Designing a nanobody against dynein light chain roadblock

The target is dynein light chain roadblock from Entelegynae: MDPTVNEAEEIYQRLVRKKSVLGVMVFNENGIRTSMDNATTTEMANALVPLNDLARKTVRDLDPDNDLLFFRIRTSKNEMMIGVDEGYLYIVIQDARFIRTQHMPK

The starting binder is a nanobody of 115 residues: QLQLVESGGGLVQAGGSMRLSCAASRNIVVFRVGWHRQAPGKQRELVAKIFLTRTSYADSVKGRFTISRDNTKNTVYLQMNSLKVEDTAVYYCAAFDATVEQLYWGQGTQVTVSS

In silico complex, binder last:
């Protein structure tokens, strides 16, 4: 087994065990380790990866000494997080009903 | 079905630079994309490949060529610097979708390096 594939699988297993996870994908050298079907995985990757690229560019354009650590989108149904761990891009989808409201004025 | 169209080839003097583009007909985020080249009378060889942010290069081009991608334009680039006569070849873009095990090729673009 490729040692880098071992690291990607360890990341995948850690993420899939998180509370209220609806989906996980981790991009390794050869493809995508995913908990979802291929069509859903492809659709989400095609949408979210370019959005993350733009977010990273925005952060670096505003301050070239800064960099994006991860990108998080909270919707009415879920929260999507995109980041890099050990050089592997990952995406995690979590059910919004388990995401506690931070202190927010109303 | 994925279509790939290479562009940017032409004639260039040794020591010069050139950028090739591979435009895809749809989103290629999940594809492994590579540039291959074939000189007359030789076998086609992999020059560079990219998957997401991970890249690799043939030893003959390391330090001179850079592969990159722009997912908003569905395009992969090959920046070629310090060109040599032995870089003369037809350059092909290839994209592989491992989820359905499909390989797609472009039609190629000629690069000619003159001394």
């Amino acid at each position: 087994m490729d040692p880098t594939v071992n690291e990607a699988e360890e990341i995948y297993q850690r993420l899939v065990r998180k509370k209220s996870v609806l989906g996980v994908m981790v991009f390794n050298e050869n493809g995508i380790r995913t908990s979802m079907d291929n069509a859903t995985t492809t659709e989400m990757a095609n949408a979210l990866v370019p959005l993350n690229d733009l977010a990273r560019k925005t952060v670096r354009d505003l301050d070239p000494d800064n960099d994006l650590l991860f990108f998080r989108i909270r919707t009415s149904k879920n929260e999507m997080m995109i980041g890099v761990d050990e050089g592997y891009l990952y995406i995690v989808i979590q059910d919004a009903r388990f995401i506690r409201t931070q202190h927010m004025p109303k | 079905q994925l279509q790939l169209v290479e562009s940017g080839g032409g004639l260039v003097q040794a020591g010069g630079s050139m950028r090739l583009s591979c435009a895809a007909s749809r989103n290629i985020v999940v594809f492994r994309v590579g540039w291959h080249r074939q000189a007359p009378g030789k076998q086609r060889e992999l020059v560079a490949k990219i998957f997401l942010t991970r890249t690799s290069y043939a030893d003959s081009v390391k330090g001179r060529f850079t592969i990159s991608r722009d997912n908003t334009k569905n395009t992969v680039y090959l920046q070629m610097n310090s060109l040599k006569v032995e870089d003369t070849a037809v350059y092909y873009c290839a994209a592989f979708d491992a989820t359905v095990e499909q390989l797609y090729w472009g039609q190629g673009t000629q690069v000619t390096v003159s001394s």

The target site combines a helical stretch from Asn38 to Arg56 with strand and loop residues, including Phe27 to Ile32 and Gly87 to Leu89. Numbering runs sequentially along each chain, without an antibody scheme, and CDR1 to CDR3 are the binder's recognition loops. Every complex here is a computed model, and every binding outcome is a prediction drawn from such models.

Each trial is compared with the reference, the best design so far. At first this is the starting binder, which has no reliable placement on the target.

Trial 1. Does giving the binder glutamine in place of Asn27 (CDR1) and arginine in place of Phe51 (CDR2) affect binding? Result: It seems to, as predicted binding weakens. An amide lengthens and an aromatic ring gives way to a positive charge, but neither design docks reliably, so contacts cannot explain the decline.

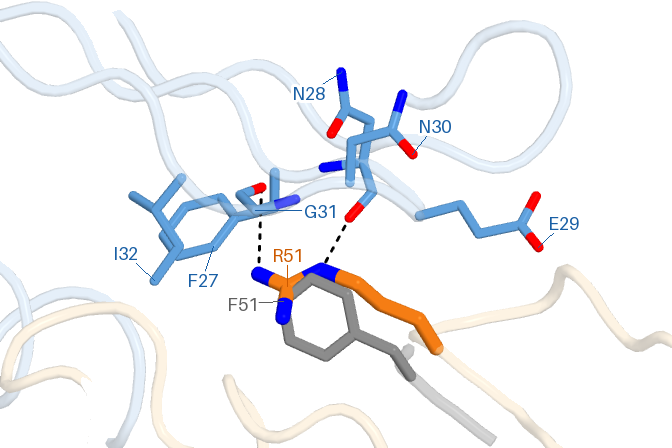
Arginine in place of binder Phe51 near target Phe27 to Ile32, with the old side chain gray, the new one orange and target residues blue. Throughout, dashed lines are the polar contacts of just the one model drawn; only those that persist from model to model count as bonds in the text.

Trial 2. Suppose the binder has leucine in place of Arg32 (CDR1) and glycine in place of Phe51: what happens? Result: Binding is predicted to weaken. One mutation removes a charge and the other a whole side chain. With no trustworthy complex, the cause stays open.

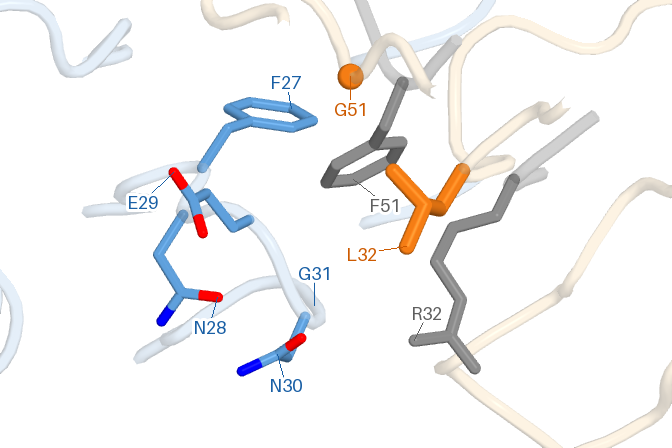
Glycine in place of binder Phe51 and leucine in place of Arg32, near target Phe27 to Gly31.

Trial 3. Is binding lower or higher with lysine in place of binder Arg32 and arginine in place of Phe51? Result: Lower, by prediction. Lysine preserves the positive charge, so the lost ring is a natural suspect, but the mutations come together and the placement remains uncertain.

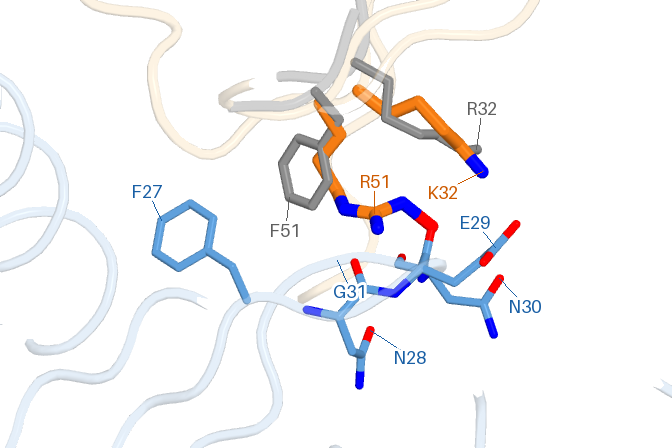
Arginine in place of binder Phe51 and lysine in place of Arg32, near target Phe27 to Gly31.

Trial 4. Should we expect a boost from tyrosine in place of binder Asn27 and lysine in place of Phe51? Result: No, expect a decline. CDR1 gains a ring while CDR2 trades one for a charge, again without dependable contacts to interpret.

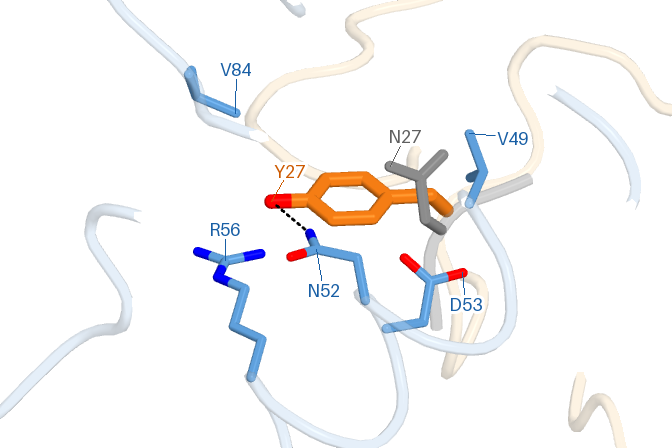
Tyrosine in place of binder Asn27 near target Val49, Asp53 and Arg56, with the old binder laid onto the new pose.

Trial 5. Does isoleucine in place of binder Val30 (CDR1) help or harm? Result: Neither, really, as predicted binding is about the same. The extra carbon leaves the placement unresolved, and the starting binder remains the reference.

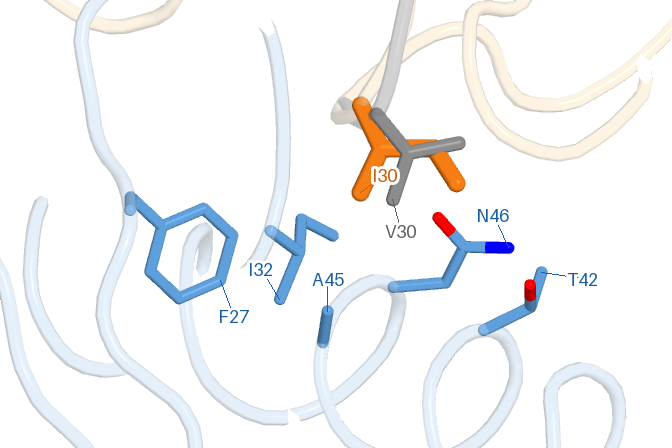
Isoleucine in place of binder Val30, near target Ile32, Thr42 and Ala45.

Trial 6. Is binding increased, decreased or unchanged with aspartate in place of binder Arg32 and asparagine in place of Leu52 (CDR2)? Result: Decreased, in the model. A charge reverses and a hydrophobic side chain turns polar, but no settled complex shows which matters.

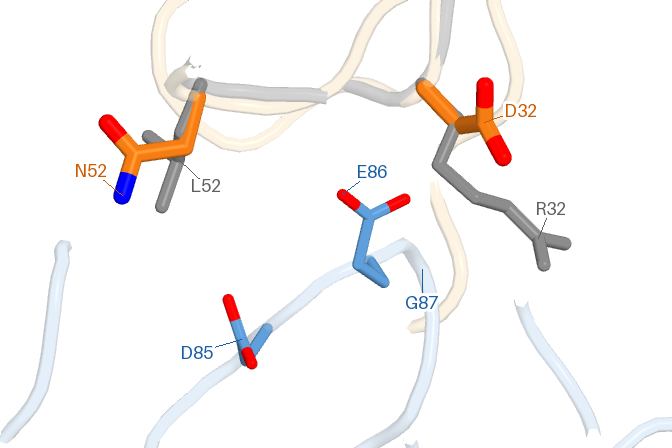
Asparagine in place of binder Leu52 and aspartate in place of Arg32 near target Asp85 to Gly87, with the old binder laid onto the new pose.

Trial 7. Does putting histidine in place of binder Ala98 and valine in place of Thr99, both in CDR3, affect binding? Result: It seems to, as predicted binding improves greatly. The binder now takes a definite position. Its His98 hydrogen-bonds to the backbone of target Asn30 and rests against target Gly31 and Ile32, while its Val99 meets target Asn38. Histidine offers more surface than alanine, and valine swaps threonine's hydroxyl for a methyl, so either or both may improve the fit. This design becomes the reference.

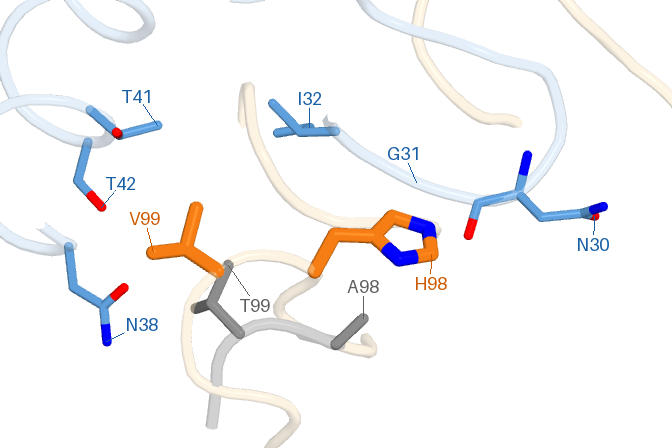
Histidine in place of binder Ala98 and valine in place of Thr99, near target Asn30, Gly31, Ile32 and Asn38.

Trial 8. Suppose we introduce isoleucine in place of binder Val30 and threonine in place of Val100 (CDR3): what follows? Result: Predicted binding weakens. Binder residue 30 keeps target Ile32 and adds Thr42, but the more polar residue 100 loses its hold on target Asn38. Elsewhere, binder Phe51 gains target Asn28 and binder Val29 loses target Ala45. The losses may outweigh the gains, though neither mutation is tested alone here.

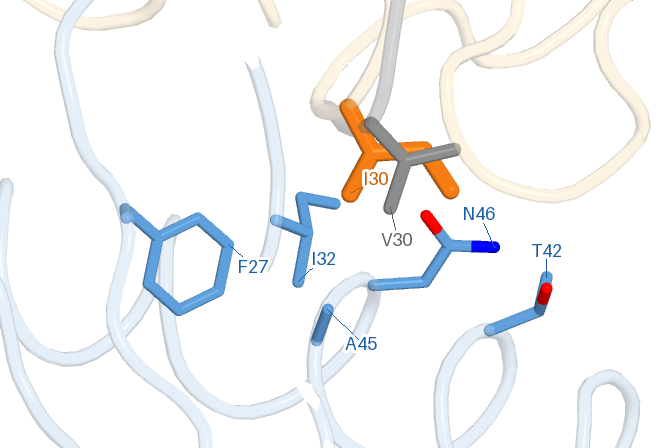
Isoleucine in place of binder Val30, beside target Ile32, Thr42 and Ala45.

Trial 9. Is binding lower or higher with phenylalanine in place of binder Leu52? Result: Neither, as the prediction is essentially the same. Both hydrophobic side chains touch target Phe27 and Leu89. Binder Val29 gains target Phe27 while binder His98 loses its hydrogen bond, perhaps an even trade. The reference keeps leucine.

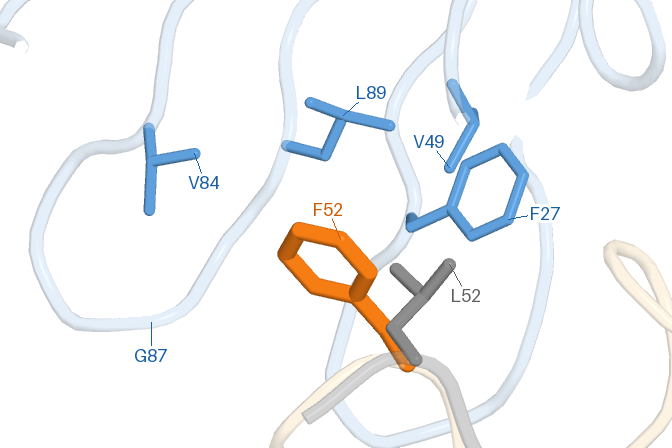
Phenylalanine in place of binder Leu52, near target Phe27, Val49 and Leu89.

Trial 10. Should we expect a boost from serine in place of binder Asn27 and aspartate in place of Thr53 (CDR2)? Result: Yes, a boost is predicted. The asparagine lies against target Asn46 and hydrogen-bonds to its backbone, and the smaller serine also hydrogen-bonds to that residue. The threonine has no consistent partner, whereas the aspartate forms a salt bridge with target Arg56. The pair apparently outweighs two costs: the new negative charge sits near the target's own Asp53, and binder Leu52 loses target Leu89. Both mutations enter the reference.

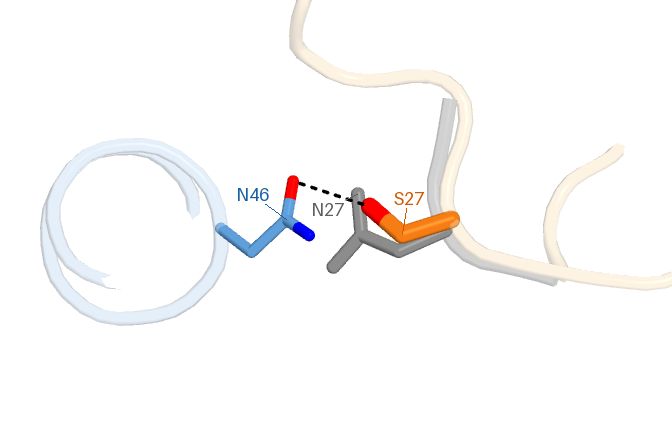
Serine in place of binder Asn27, beside target Asn46.

Trial 11. On this reference, does isoleucine in place of binder Val30 help or harm? Result: It harms predicted binding. Isoleucine again touches target Thr42 as well as Ile32, but binder Val29 loses target Ala45 and binder Phe51 loses target Ile32. The added bulk may displace its neighbors, a cost that might not show in the unsettled binder of trial 5.

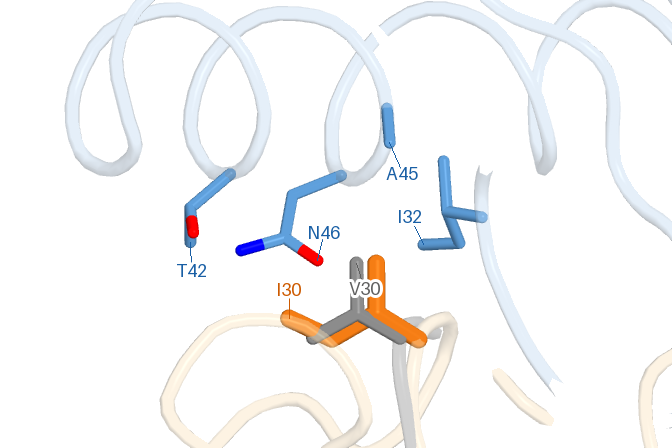
Isoleucine in place of binder Val30, with target Ile32, Thr42, Ala45 and Asn46.

Trial 12. Is binding increased, decreased or unchanged with leucine in place of binder Phe51? Result: Sharply decreased, by prediction. The ring lies against target Gly31 and Ile32, and with leucine the binder no longer docks reliably. Hydrophobicity alone seems insufficient, perhaps because a flat ring suits the backbone that glycine leaves exposed. The earlier declines with arginine, glycine and lysine fit this reading.

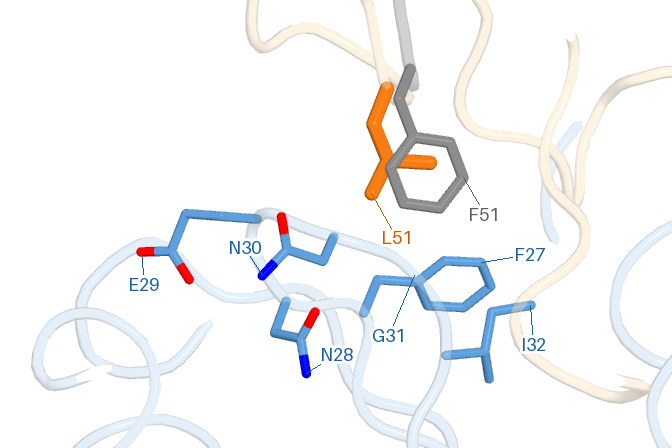
Leucine in place of binder Phe51, near target Phe27, Gly31 and Ile32.

Trial 13. Does leucine in place of binder Val29 (CDR1) affect binding? Result: It seems to, as predicted binding weakens greatly. Valine nestles among Ala45, Asn46, Val49 and Pro50 on the target helix. Leucine instead touches target Gly31, with the binder docked differently. The longer side chain probably cannot fit the original space.

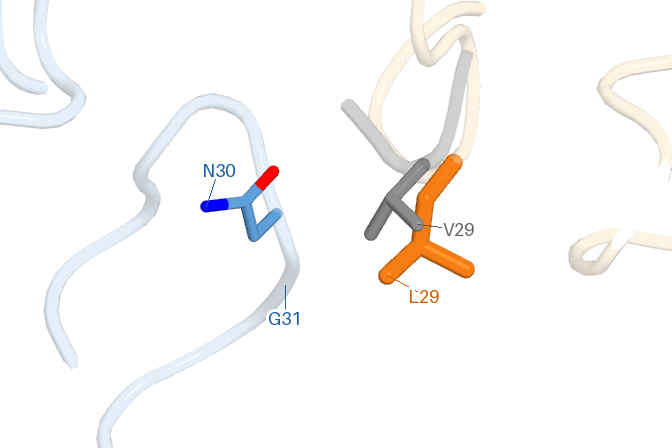
Leucine in place of binder Val29 near target Asn30 and Gly31, with the old binder laid onto the new pose.

Trial 14. Suppose the binder has tyrosine in place of Leu52: what happens? Result: Binding is predicted to improve. Leucine touches target Phe27, whereas tyrosine reaches target Val49 and Leu89, and binder Val29 and Phe51 now meet target Phe27. This seems to compensate for binder His98 losing its hydrogen bond and packing with target Asn30. Since phenylalanine makes little difference in trial 9, the hydroxyl may matter, but it shows no hydrogen bond to the target and the references differ. Tyrosine joins the reference.

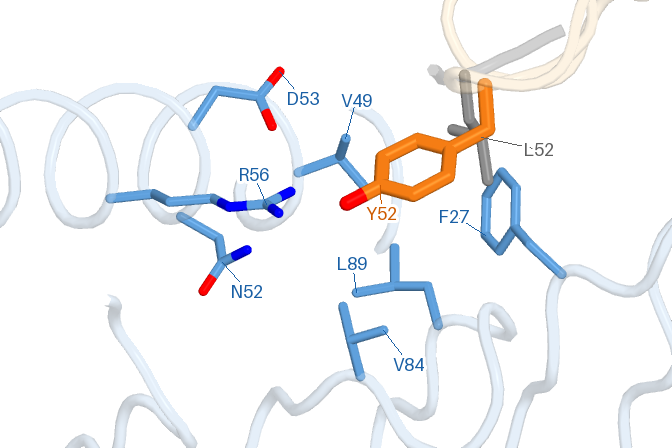
Tyrosine in place of binder Leu52, near target Phe27, Val49 and Leu89.

Trial 15. Is binding lower or higher with threonine in place of binder Ser27? Result: Lower, in the model. Both touch target Asn46, but only serine hydrogen-bonds to it. Threonine's extra methyl may turn the hydroxyl away.

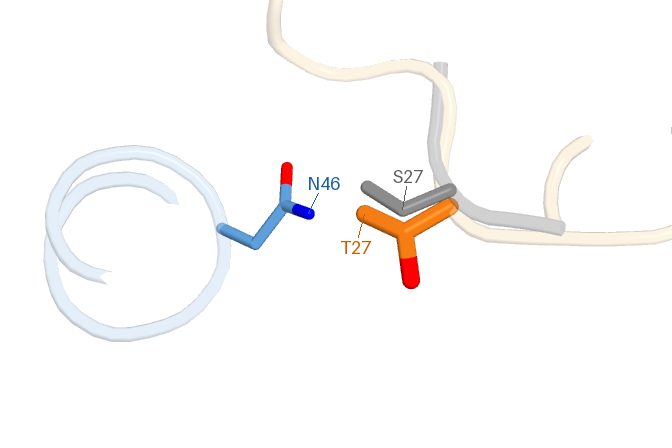
Threonine in place of binder Ser27, beside target Asn46.

Trial 16. Should we expect a boost from phenylalanine in place of binder Ser27 and aspartate in place of Val100? Result: No, expect a steep decline. The binder loses its defined placement. Phenylalanine cannot supply serine's hydrogen bond to target Asn46, and aspartate puts a charge where valine meets target Asn38. Either could be responsible.

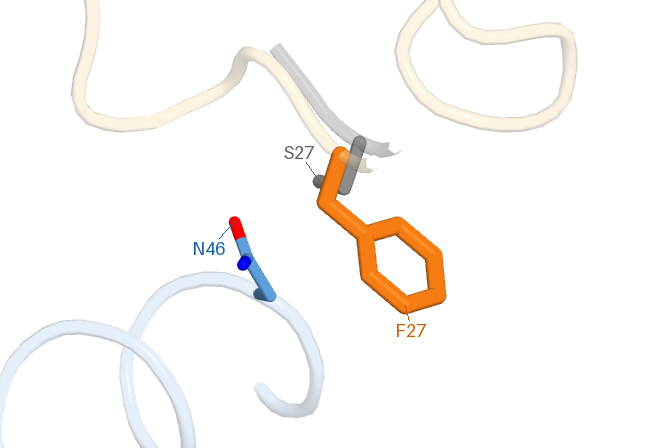
Phenylalanine in place of binder Ser27, beside target Asn46.

The best design comes from trial 14 and carries Ser27, Tyr52, Asp53, His98 and Val99. It has a confidently modeled interface and is predicted to bind far better than the start.

Its sequence is: QLQLVESGGGLVQAGGSMRLSCAASRSIVVFRVGWHRQAPGKQRELVAKIFYDRTSYADSVKGRFTISRDNTKNTVYLQMNSLKVEDTAVYYCAAFDHVVEQLYWGQGTQVTVSS

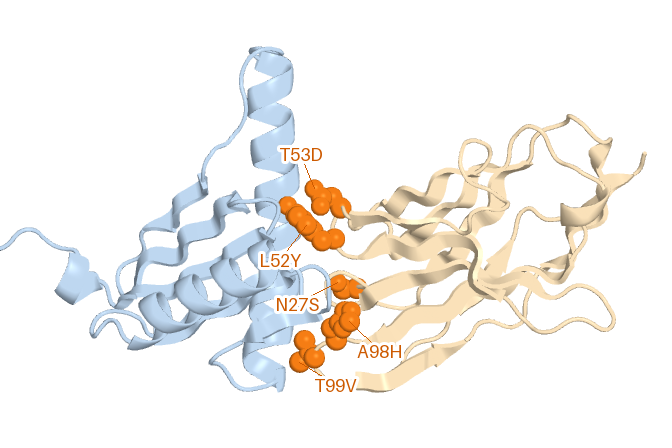
The whole final complex, with the target pale blue, the binder pale orange and side chains that differ from the start as orange spheres.

What, then, does this target want? In CDR1, the predictions favor compact side chains: binder Ser27 hydrogen-bonding to target Asn46, binder Val29 fitting against the target's helix and Phe27, and binder Val30 touching target Ile32.

In CDR2, they favor aromatic rings, with binder Phe51 on target Phe27, Gly31 and Ile32, and binder Tyr52 on target Val49 and Leu89. Binder Arg54, never varied, lies against target Glu29 and Tyr88 and hydrogen-bonds to the backbone of target Gly87. The case for binder Asp53 is less certain, since it arrives with another mutation and its salt bridge is not among the final contacts.

In CDR3, they favor the pairing of binder His98, on target Gly31 and Ile32, with binder Val99, which joins binder Val100 against target Asn38.

The predictions argue against enlarging binder Ser27, Val29 or Val30 and against giving up the ring of Phe51. More tentatively, since those mutations come only in pairs, they disfavor a polar or charged side chain at binder position 100.